# Substitutions in a minibinder against a polymer-forming cytoskeletal protein

The target is a polymer-forming cytoskeletal protein from Comamonas.

Target sequence: MSTFEIDFQEQNIRARVPAGSELTGSIAYSTGLLLEGKVSGNLQLNGSLVLLQSGHLDGMVEIHGDAYVLGQMSVEKALIHGVLHIGTGAAVSGFVQARDFQLHAGADVSASLNRLT

Starting binder sequence: SRSFWTLLIVDPEEARRLLEENPYAVAQVFEDPDGDPLAVVLIPDEEEEEEEEVYVTGDVTIKHGGKTIPANLNLRAPRLN

Folding the sequences together gives this model.
């Protein structure tokens, strides 16, 4: 099983949404987010994302940081200003822009991945 | 150990208890048109000084414990002195 070594302070991840919570609509955090629950619609983070195995993220996403995906990310469009890491067992679909990508073996990627210039 | 501001969705009585036990926690209460109210609580895992304000804003529909409630979130963690 692949694991990420993540410095949560360096990544400005200071908020958490636990499993069992579902938020649909538009939501913004002033920091990054550890997402174990479900967010659908529009999400904006002023920090990095960690989407754990139980997590689901759908819709339009803008992340001012890196993203570490272990769960399911199904976007119409995602803009990630840093590096998108896609872990083993993760599913990513839709249109994704990021500074760079790191895909681990066993990631289920059906997304269009487009490097920012 | 990590320090997070956790978003919890609880009934209003539990929110009241959490606010009494956690002086830095903040909450908003929302009601659906026909159902029981829910509270959204932003609560710190540890009481440590924070240099940056942590806040969450947005217009969402919350689904939790079989309840569906529209919510206009505006939760701001207080700065610790």
């Amino acid at each position: 099983m692949s694991t990420f070594e993540i410095d949560f302070q360096e990544q400005n991840i200071r908020a958490r949404v636990p499993a069992g919570s579902e938020l649909t609509g538009s939501i913004a955090y002033s920091t990054g987010l550890l997402l174990e629950g479900k967010v659908s619609g529009n999400l904006q983070l002023n920090g990095s994302l960690v989407l754990l195995q139980s997590g689901h993220l759908d819709g339009m996403v803008e992340i001012h940081g890196d993203a570490y995906v272990l769960g399911q990310m199904s976007v119409e469009k995602a803009l990630i200003h840093g590096v998108l890491h896609i872990g083993t067992g993760a599913a990513v679909s839709g249109f994704v822009q990021a500074r760079d990508f790191q895909l681990h073996a066993g990631a289920d990627v059906s997304a269009s991945l487009n490097r920012l210039t | 150990s990590r320090s997070f501001w956790t978003l919890l969705i609880v009934d209003p009585e539990e929110a009241r208890r959490l606010l009494e036990e956690n002086p830095y926690a903040v909450a908003q209460v929302f009601e659906d048109p026909d159902g029981d109210p829910l509270a959204v609580v932003l609560i710190p895992d540890e009481e440590e000084e924070e240099e940056e304000e942590v806040y969450v804003t947005g217009d969402v529909t919350i689904k939790h414990g079989g309840k569906t409630i529209p919510a206009n979130l505006n939760l701001r963690a207080p700065r610790l002195n």

All structures and effects described here come from computation, and none was measured in an experiment.

## T57S

The first mutant, T57S, is predicted to be neutral. Binder residue 57 lies in strand 4 and hydrogen-bonds to target A28, backbone to backbone. Serine keeps this pairing, which probably explains why threonine's methyl group is dispensable. Binder H64 loses its hydrogen bond to the backbone of target G20, at no evident cost. The starting design remains the incumbent, the best design so far and the basis for the next mutant.

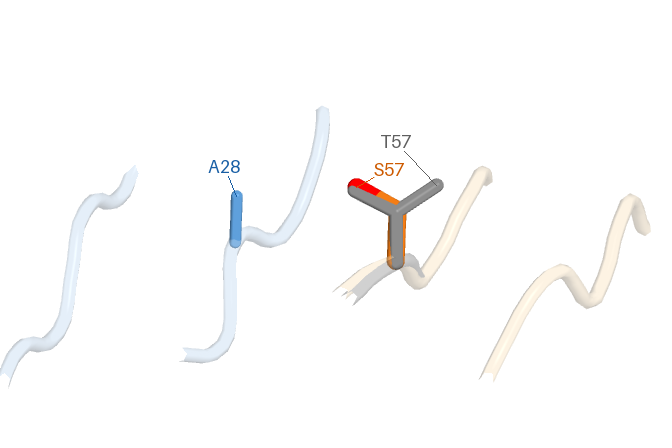
T57S beside target A28, with the old side chain in gray, the new one in orange and target residues in blue. In every panel, a dashed line is a polar contact in that particular model; a bond that most other predictions lack is treated as absent in the text.

## F4Y, I9K and K63Y

Together, F4Y, I9K and K63Y are predicted to be strongly deleterious. In the incumbent, loop residue F4 packs against target F8, I13, R14, R16 and L34. Binder I9, in strand 1, grazes target S21 and L23, while binder K63, in strand 4, rests against target E22 and pairs with its backbone.

The mutant cannot be placed reliably on the target. A hydroxyl in a largely hydrophobic site, a new charge at position 9 or the loss of lysine beside a glutamate could each be responsible.

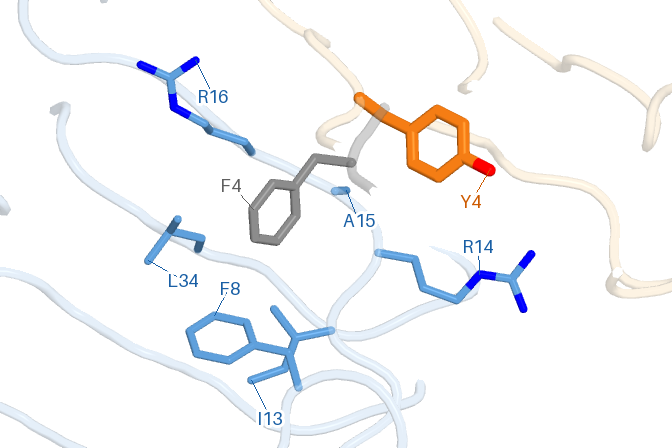
F4Y with target F8, I13, R14, A15, R16 and L34, the mutant overlaid on the earlier design's pose.

## D59T

D59T is predicted to make no real difference, and the incumbent stays. Aspartate and threonine at this strand 4 position both hydrogen-bond to target S26 through the backbone. The negative charge therefore seems to contribute little.

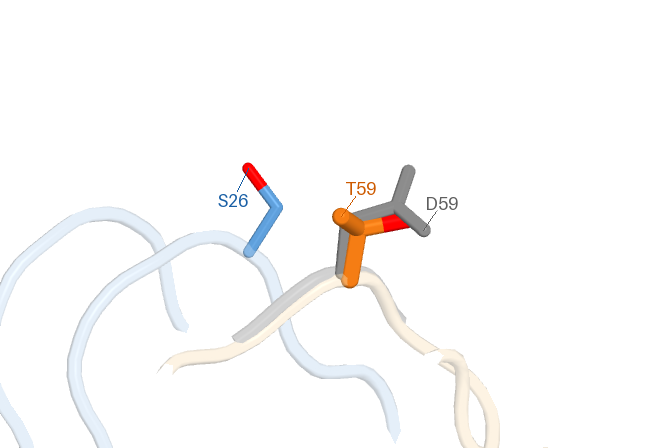
D59T next to target S26.

## L7V

The prediction for L7V is deleterious. Binder L7, in strand 1, pairs with the backbone of target R16, whereas the valine mutant has no dependable binding pose. Valine generally suits strands, but it is shorter than leucine and branches closer to the backbone. Either difference might spoil the fit.

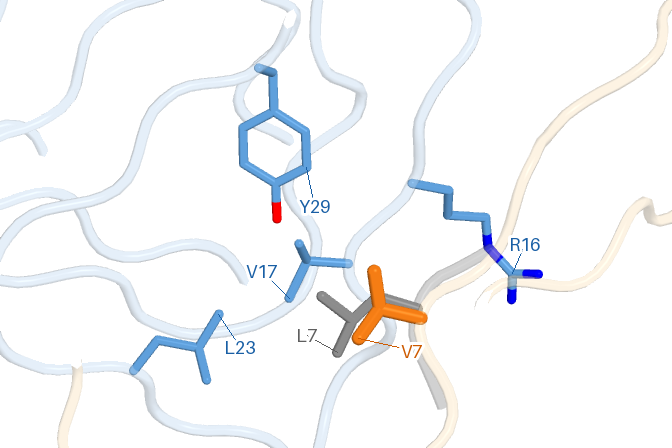
L7V among target R16, V17, L23 and Y29.

## L7I

L7I is also predicted to be deleterious. Again the model cannot settle on a pose, so the pairing with target R16 is no longer assured. Isoleucine matches leucine in size but branches at the beta carbon, like valine. The two results suggest that shape matters here, beyond hydrophobicity alone. L7 is retained.

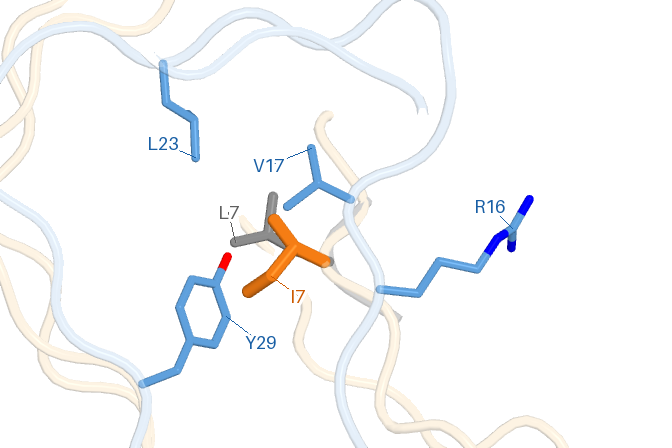
L7I among target R16, V17, L23 and Y29.

## R2P

R2P is predicted to be beneficial. This loop position packs against target F8 both before and after the substitution. Nearby, binder F4 adds a contact with target A15, and farther away binder H64 gains a hydrogen bond to target S21. Proline offers the aromatic ring a compact, nonpolar partner and restricts the backbone, which may steady the loop carrying F4. This mutant becomes the incumbent.

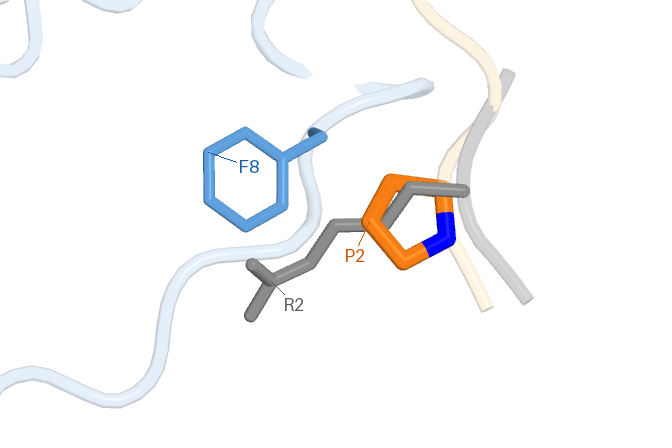
R2P beside target F8.

## W5T

For W5T, the predicted effect is strongly deleterious. Threonine preserves the backbone hydrogen bonds that this strand 1 position makes with target R14 and R16. The losses occur elsewhere: binder E50 gives up its salt bridge to target R14, binder Y55 its packing against target S30, and binder H64 its bond to target S21. Removing the large ring may shift the surrounding structure in this background. The incumbent is unchanged.

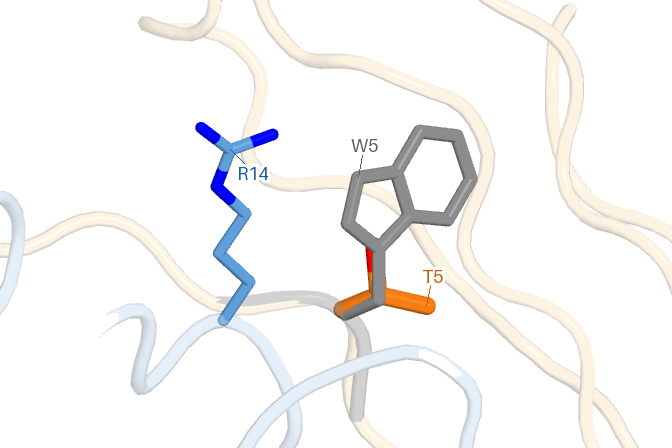
W5T next to target R14.

## S3D, Y55W and V60S

The combination of S3D, Y55W and V60S is predicted to be deleterious. Binder loop position 3 only brushes target R14, even as aspartate. In strand 4, W55 keeps tyrosine's hydrogen bonds to target S30 and extends its packing to A28 and Y29. Binder V60 lay against target T24 and G25, but S60 touches I27 instead. Binder V56 loses target I27, and binder H64 loses its bond to target S21.

A polar serine in a nonpolar packing position may outweigh the tryptophan's broader contact, though the individual effects cannot be separated.

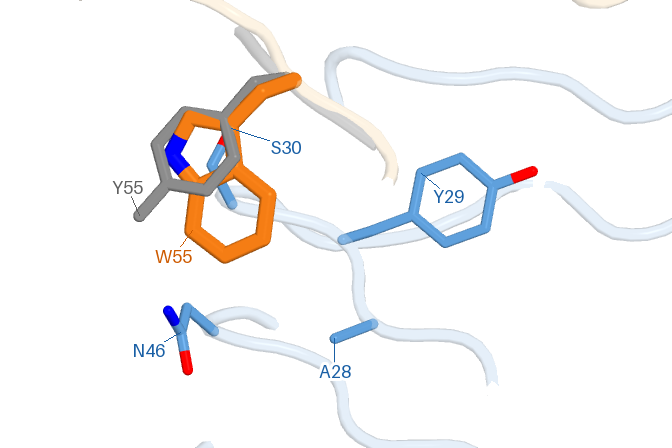
Y55W with target A28, Y29, S30 and N46.

## T61I

T61I comes out neutral in the prediction and is not adopted. Both side chains are beta-branched and suit strand 4, and both leave the backbone pairing with target T24 intact. As at binder positions 57 and 59, the target appears to recognize mainly the backbone.

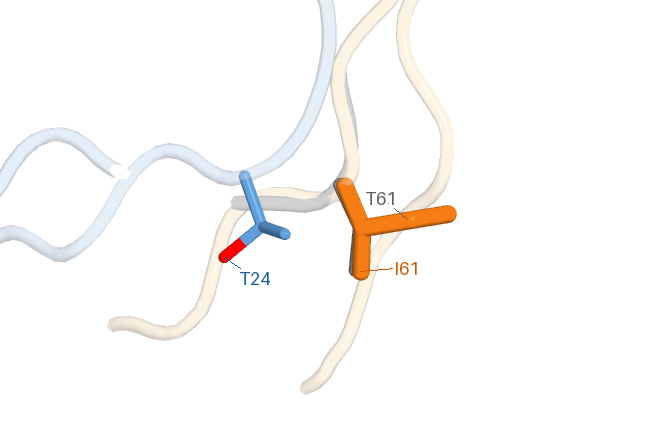
T61I beside target T24.

## I9S, E53Y and G58S

A strongly deleterious effect is predicted for I9S, E53Y and G58S together. In the incumbent, I9 lightly touches target S21, loop residue E53 hydrogen-bonds to the backbone of target S30, and strand 4 residue G58 skims target S26 and I27. No trustworthy pose emerges for the mutant. Serine removes hydrophobic bulk at position 9 and adds a side chain at position 58. Either could disturb the fit, as could the new tyrosine.

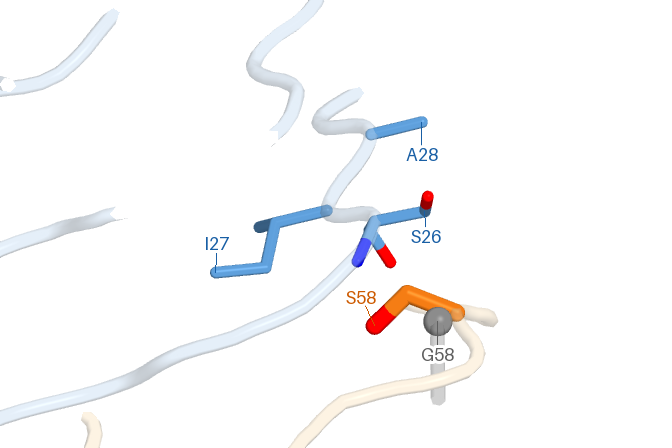
G58S near target S26, I27 and A28.

## W5T, T61I and L80I

Made together, W5T, T61I and L80I are predicted to be beneficial. Binder T5 still pairs with the backbone of target R14 and R16, and binder I61 with that of T24. Loop position 80 has no lasting target contact as either residue. Binder L73, in strand 5, now packs against target I27, while binder E53 loses its bond to target S30 and binder Y55 its packing there.

On the same background, W5T alone was strongly deleterious and T61I alone neutral, so single effects need not add up. L80I has not been tested alone, and the gain can be credited only to the combination. All three substitutions join R2P in the new incumbent.

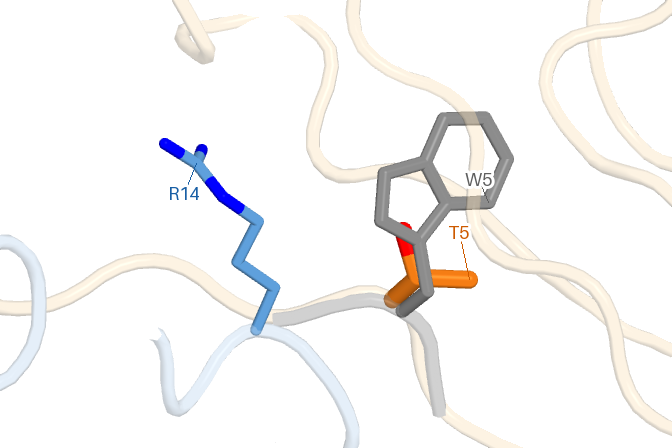
W5T next to target R14.

## I9T

I9T is predicted to be strongly deleterious. Binder I9 only grazes target S21 and L23, and threonine keeps just the touch on S21. Binder L8 gains packing against target P18, but binder H64 loses its hydrogen bonds to target G20 and S21. Threonine is branched like isoleucine, yet smaller and polar. Since the direct contact is so light, isoleucine may matter chiefly for holding this part of the binder in shape.

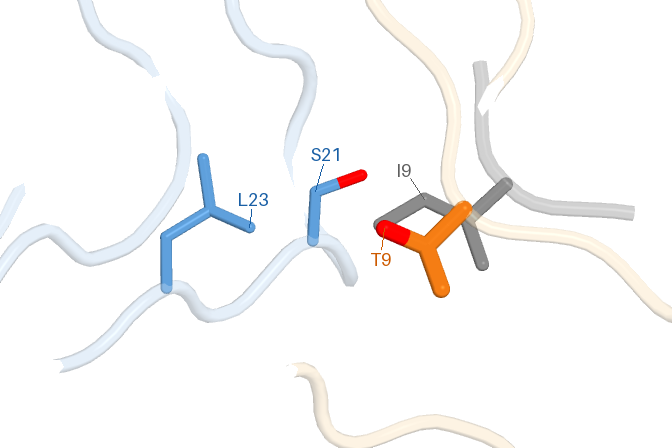
I9T near target S21 and L23.

## L7F, G58P and V60A

The mutant carrying L7F, G58P and V60A is predicted to be strongly deleterious. The incumbent's L7 pairs with target R16, its G58 lies close to target S26 and I27, and its V60 packs against target L23, T24 and G25. The mutant has no reliable pose. Phenylalanine adds bulk, alanine removes packing surface, and proline lacks the backbone NH used in strand pairing. Any of these could contribute.

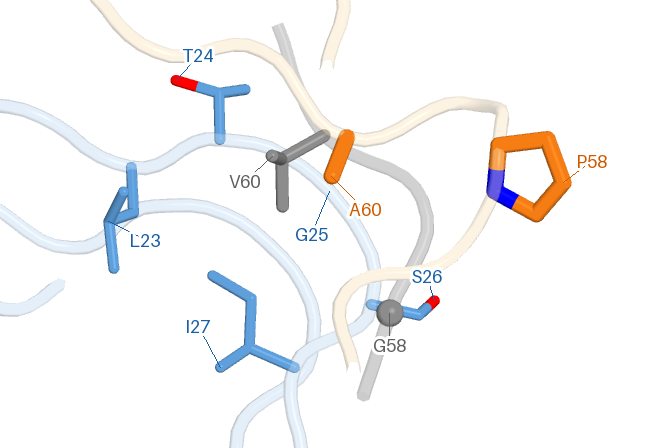
V60A and G58P along target L23, T24, G25, S26 and I27.

## G58E

On its own, G58E is predicted to be strongly deleterious. Binder G58 makes only faint contact with target S26 and I27, yet with glutamate the binding pose becomes uncertain. There may simply be no room for a side chain, especially a charged one beside isoleucine. That reading also fits the earlier mutants containing G58S and G58P.

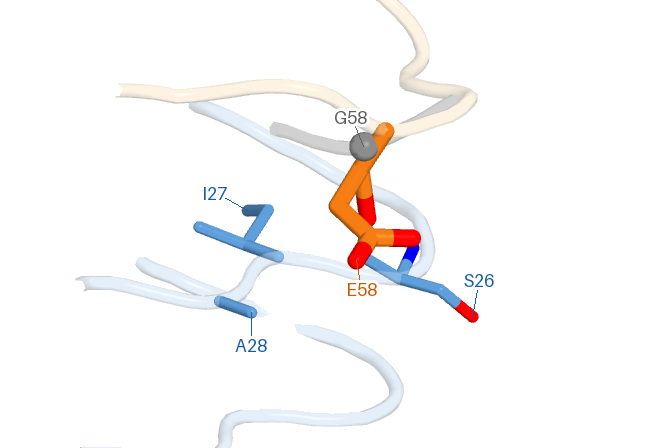
G58E near target S26, I27 and A28.

## R79K

The predicted effect of R79K is strongly deleterious. This binder loop position makes no persistent target contact with either side chain, and the positive charge is preserved. The contacts do not explain the result. R79 stays.

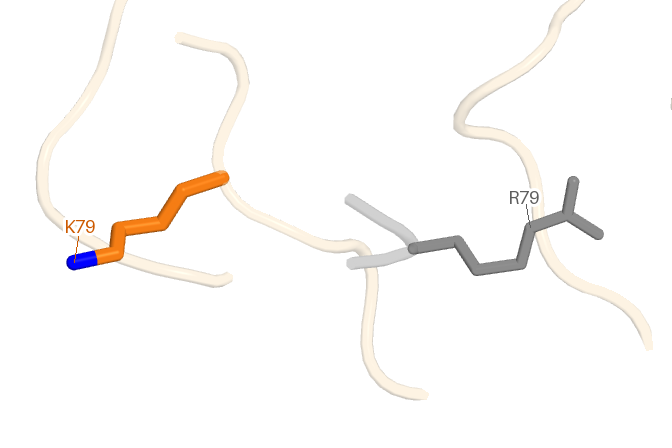
R79K with the old binder overlaid on the new pose and no target residue close enough to draw.

## F4D, L8K and T57A

F4D, L8K and T57A are jointly predicted to be strongly deleterious. Binder D4 still touches target R14, A15 and R16, but loses the hydrophobic partners F8, I13 and L34. In strand 1, K8 gives up leucine's faint contact with target P18, while binder A57 keeps its backbone pairing with target A28.

Binder T6 gains a hydrogen bond to target R16, but binder V54, I62 and H64 lose contacts with target R14, L23 and G20, respectively. Loss of the aromatic ring is a plausible cause, although F4D is not isolated here.

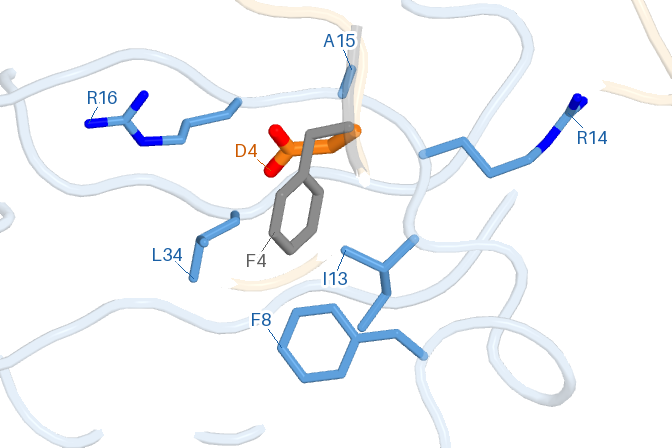
F4D among target F8, I13, R14, A15, R16 and L34.

## I9N

I9N is predicted to be strongly deleterious. Asparagine brushes target E22 as well as S21 and L23, and binder L7, L8 and E53 gain contacts with target L23, P18 and S30, respectively. However, binder F4 loses target A15, and binder H64 again loses its bonds to target G20 and S21. Every mutant with a polar or charged residue at position 9 has fared poorly, suggesting a need for hydrophobic bulk that new contacts elsewhere do not offset.

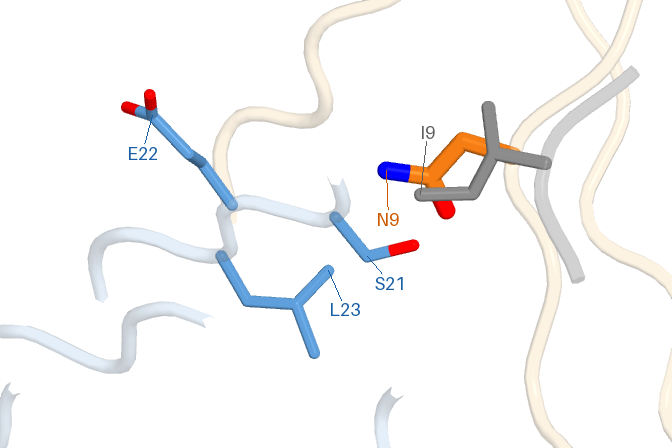
I9N near target S21, E22 and L23.

## P37K

P37K is predicted to be strongly beneficial. Position 37, in binder strand 3, makes no sustained target contact as either residue. Elsewhere, binder L7 gains packing against target L23, and binder V54 against target Y29. Binder I62 leaves target L23, binder K63 loses its backbone pairing with target E22, and binder H64 loses its bond to target G20.

The effect is presumably indirect: replacing proline frees the backbone and restores an NH, which may let the binder's strands settle differently. The contacts at the end of strand 4 appear expendable in this arrangement. P37K is carried into the incumbent.

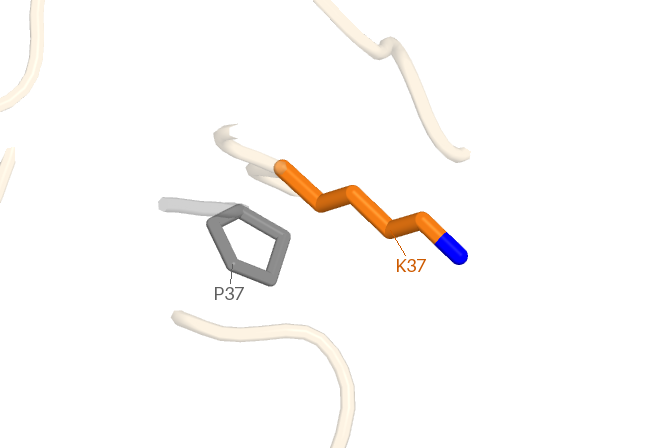
P37K, with no target residue near enough to be shown.

## T68S

T68S is predicted to be deleterious and is not kept. Neither residue at this strand 5 position stays in contact with the target, but binder E52 loses its salt bridge to target R14. Serine favors strands less than threonine does, so a subtle structural shift is possible, though the contacts do not establish one.

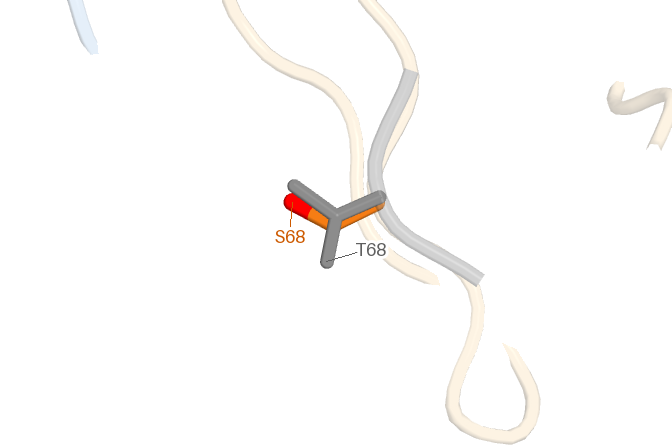
T68S, with no target residue within drawing range.

## The final design

The best design carries R2P, W5T, P37K, T61I and L80I. It is predicted to be a large improvement on the start, and its interface is modelled with confidence.

Final binder sequence: SPSFTTLLIVDPEEARRLLEENPYAVAQVFEDPDGDKLAVVLIPDEEEEEEEEVYVTGDVIIKHGGKTIPANLNLRAPRIN

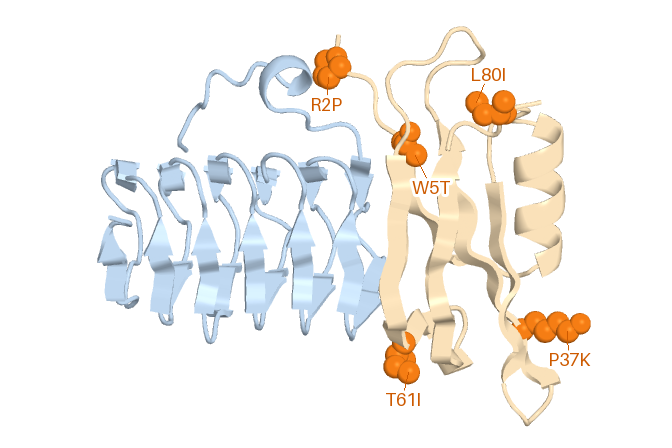
The final complex, with the target in pale blue, the binder in pale orange and side chains that differ from the start as orange spheres.

## What this target wants from a binder

The predictions favor a binder that pairs with the target through two strands. Binder positions 5 and 7 bond to the backbone of target R14 and R16, while binder positions 55, 57, 59 and 61 pair with target S30, A28, S26 and T24. Positions 57, 59 and 61 tolerate the single substitutions tried, whereas threonine at position 5 is favored only in combination.

Around these strands, the preferred side chains are mostly nonpolar. Binder P2 meets target F8, and binder F4 covers the patch that includes target F8, I13 and L34. Binder T6 rests on target P18, binder L7 and V60 on target L23, and binder V54, V56 and L73 on the surface around target I27 and Y29. Binder E52 supplies a negative charge for target R14.

The predictions argue against beta-branched residues at binder position 7, polar residues at position 9 and, most likely, any side chain at position 58. With less certainty, they discourage polar replacements for F4 and V60. Away from the interface, they favor lysine over proline at position 37 and keeping T68 and R79, so even residues that do not touch the target should be changed with care.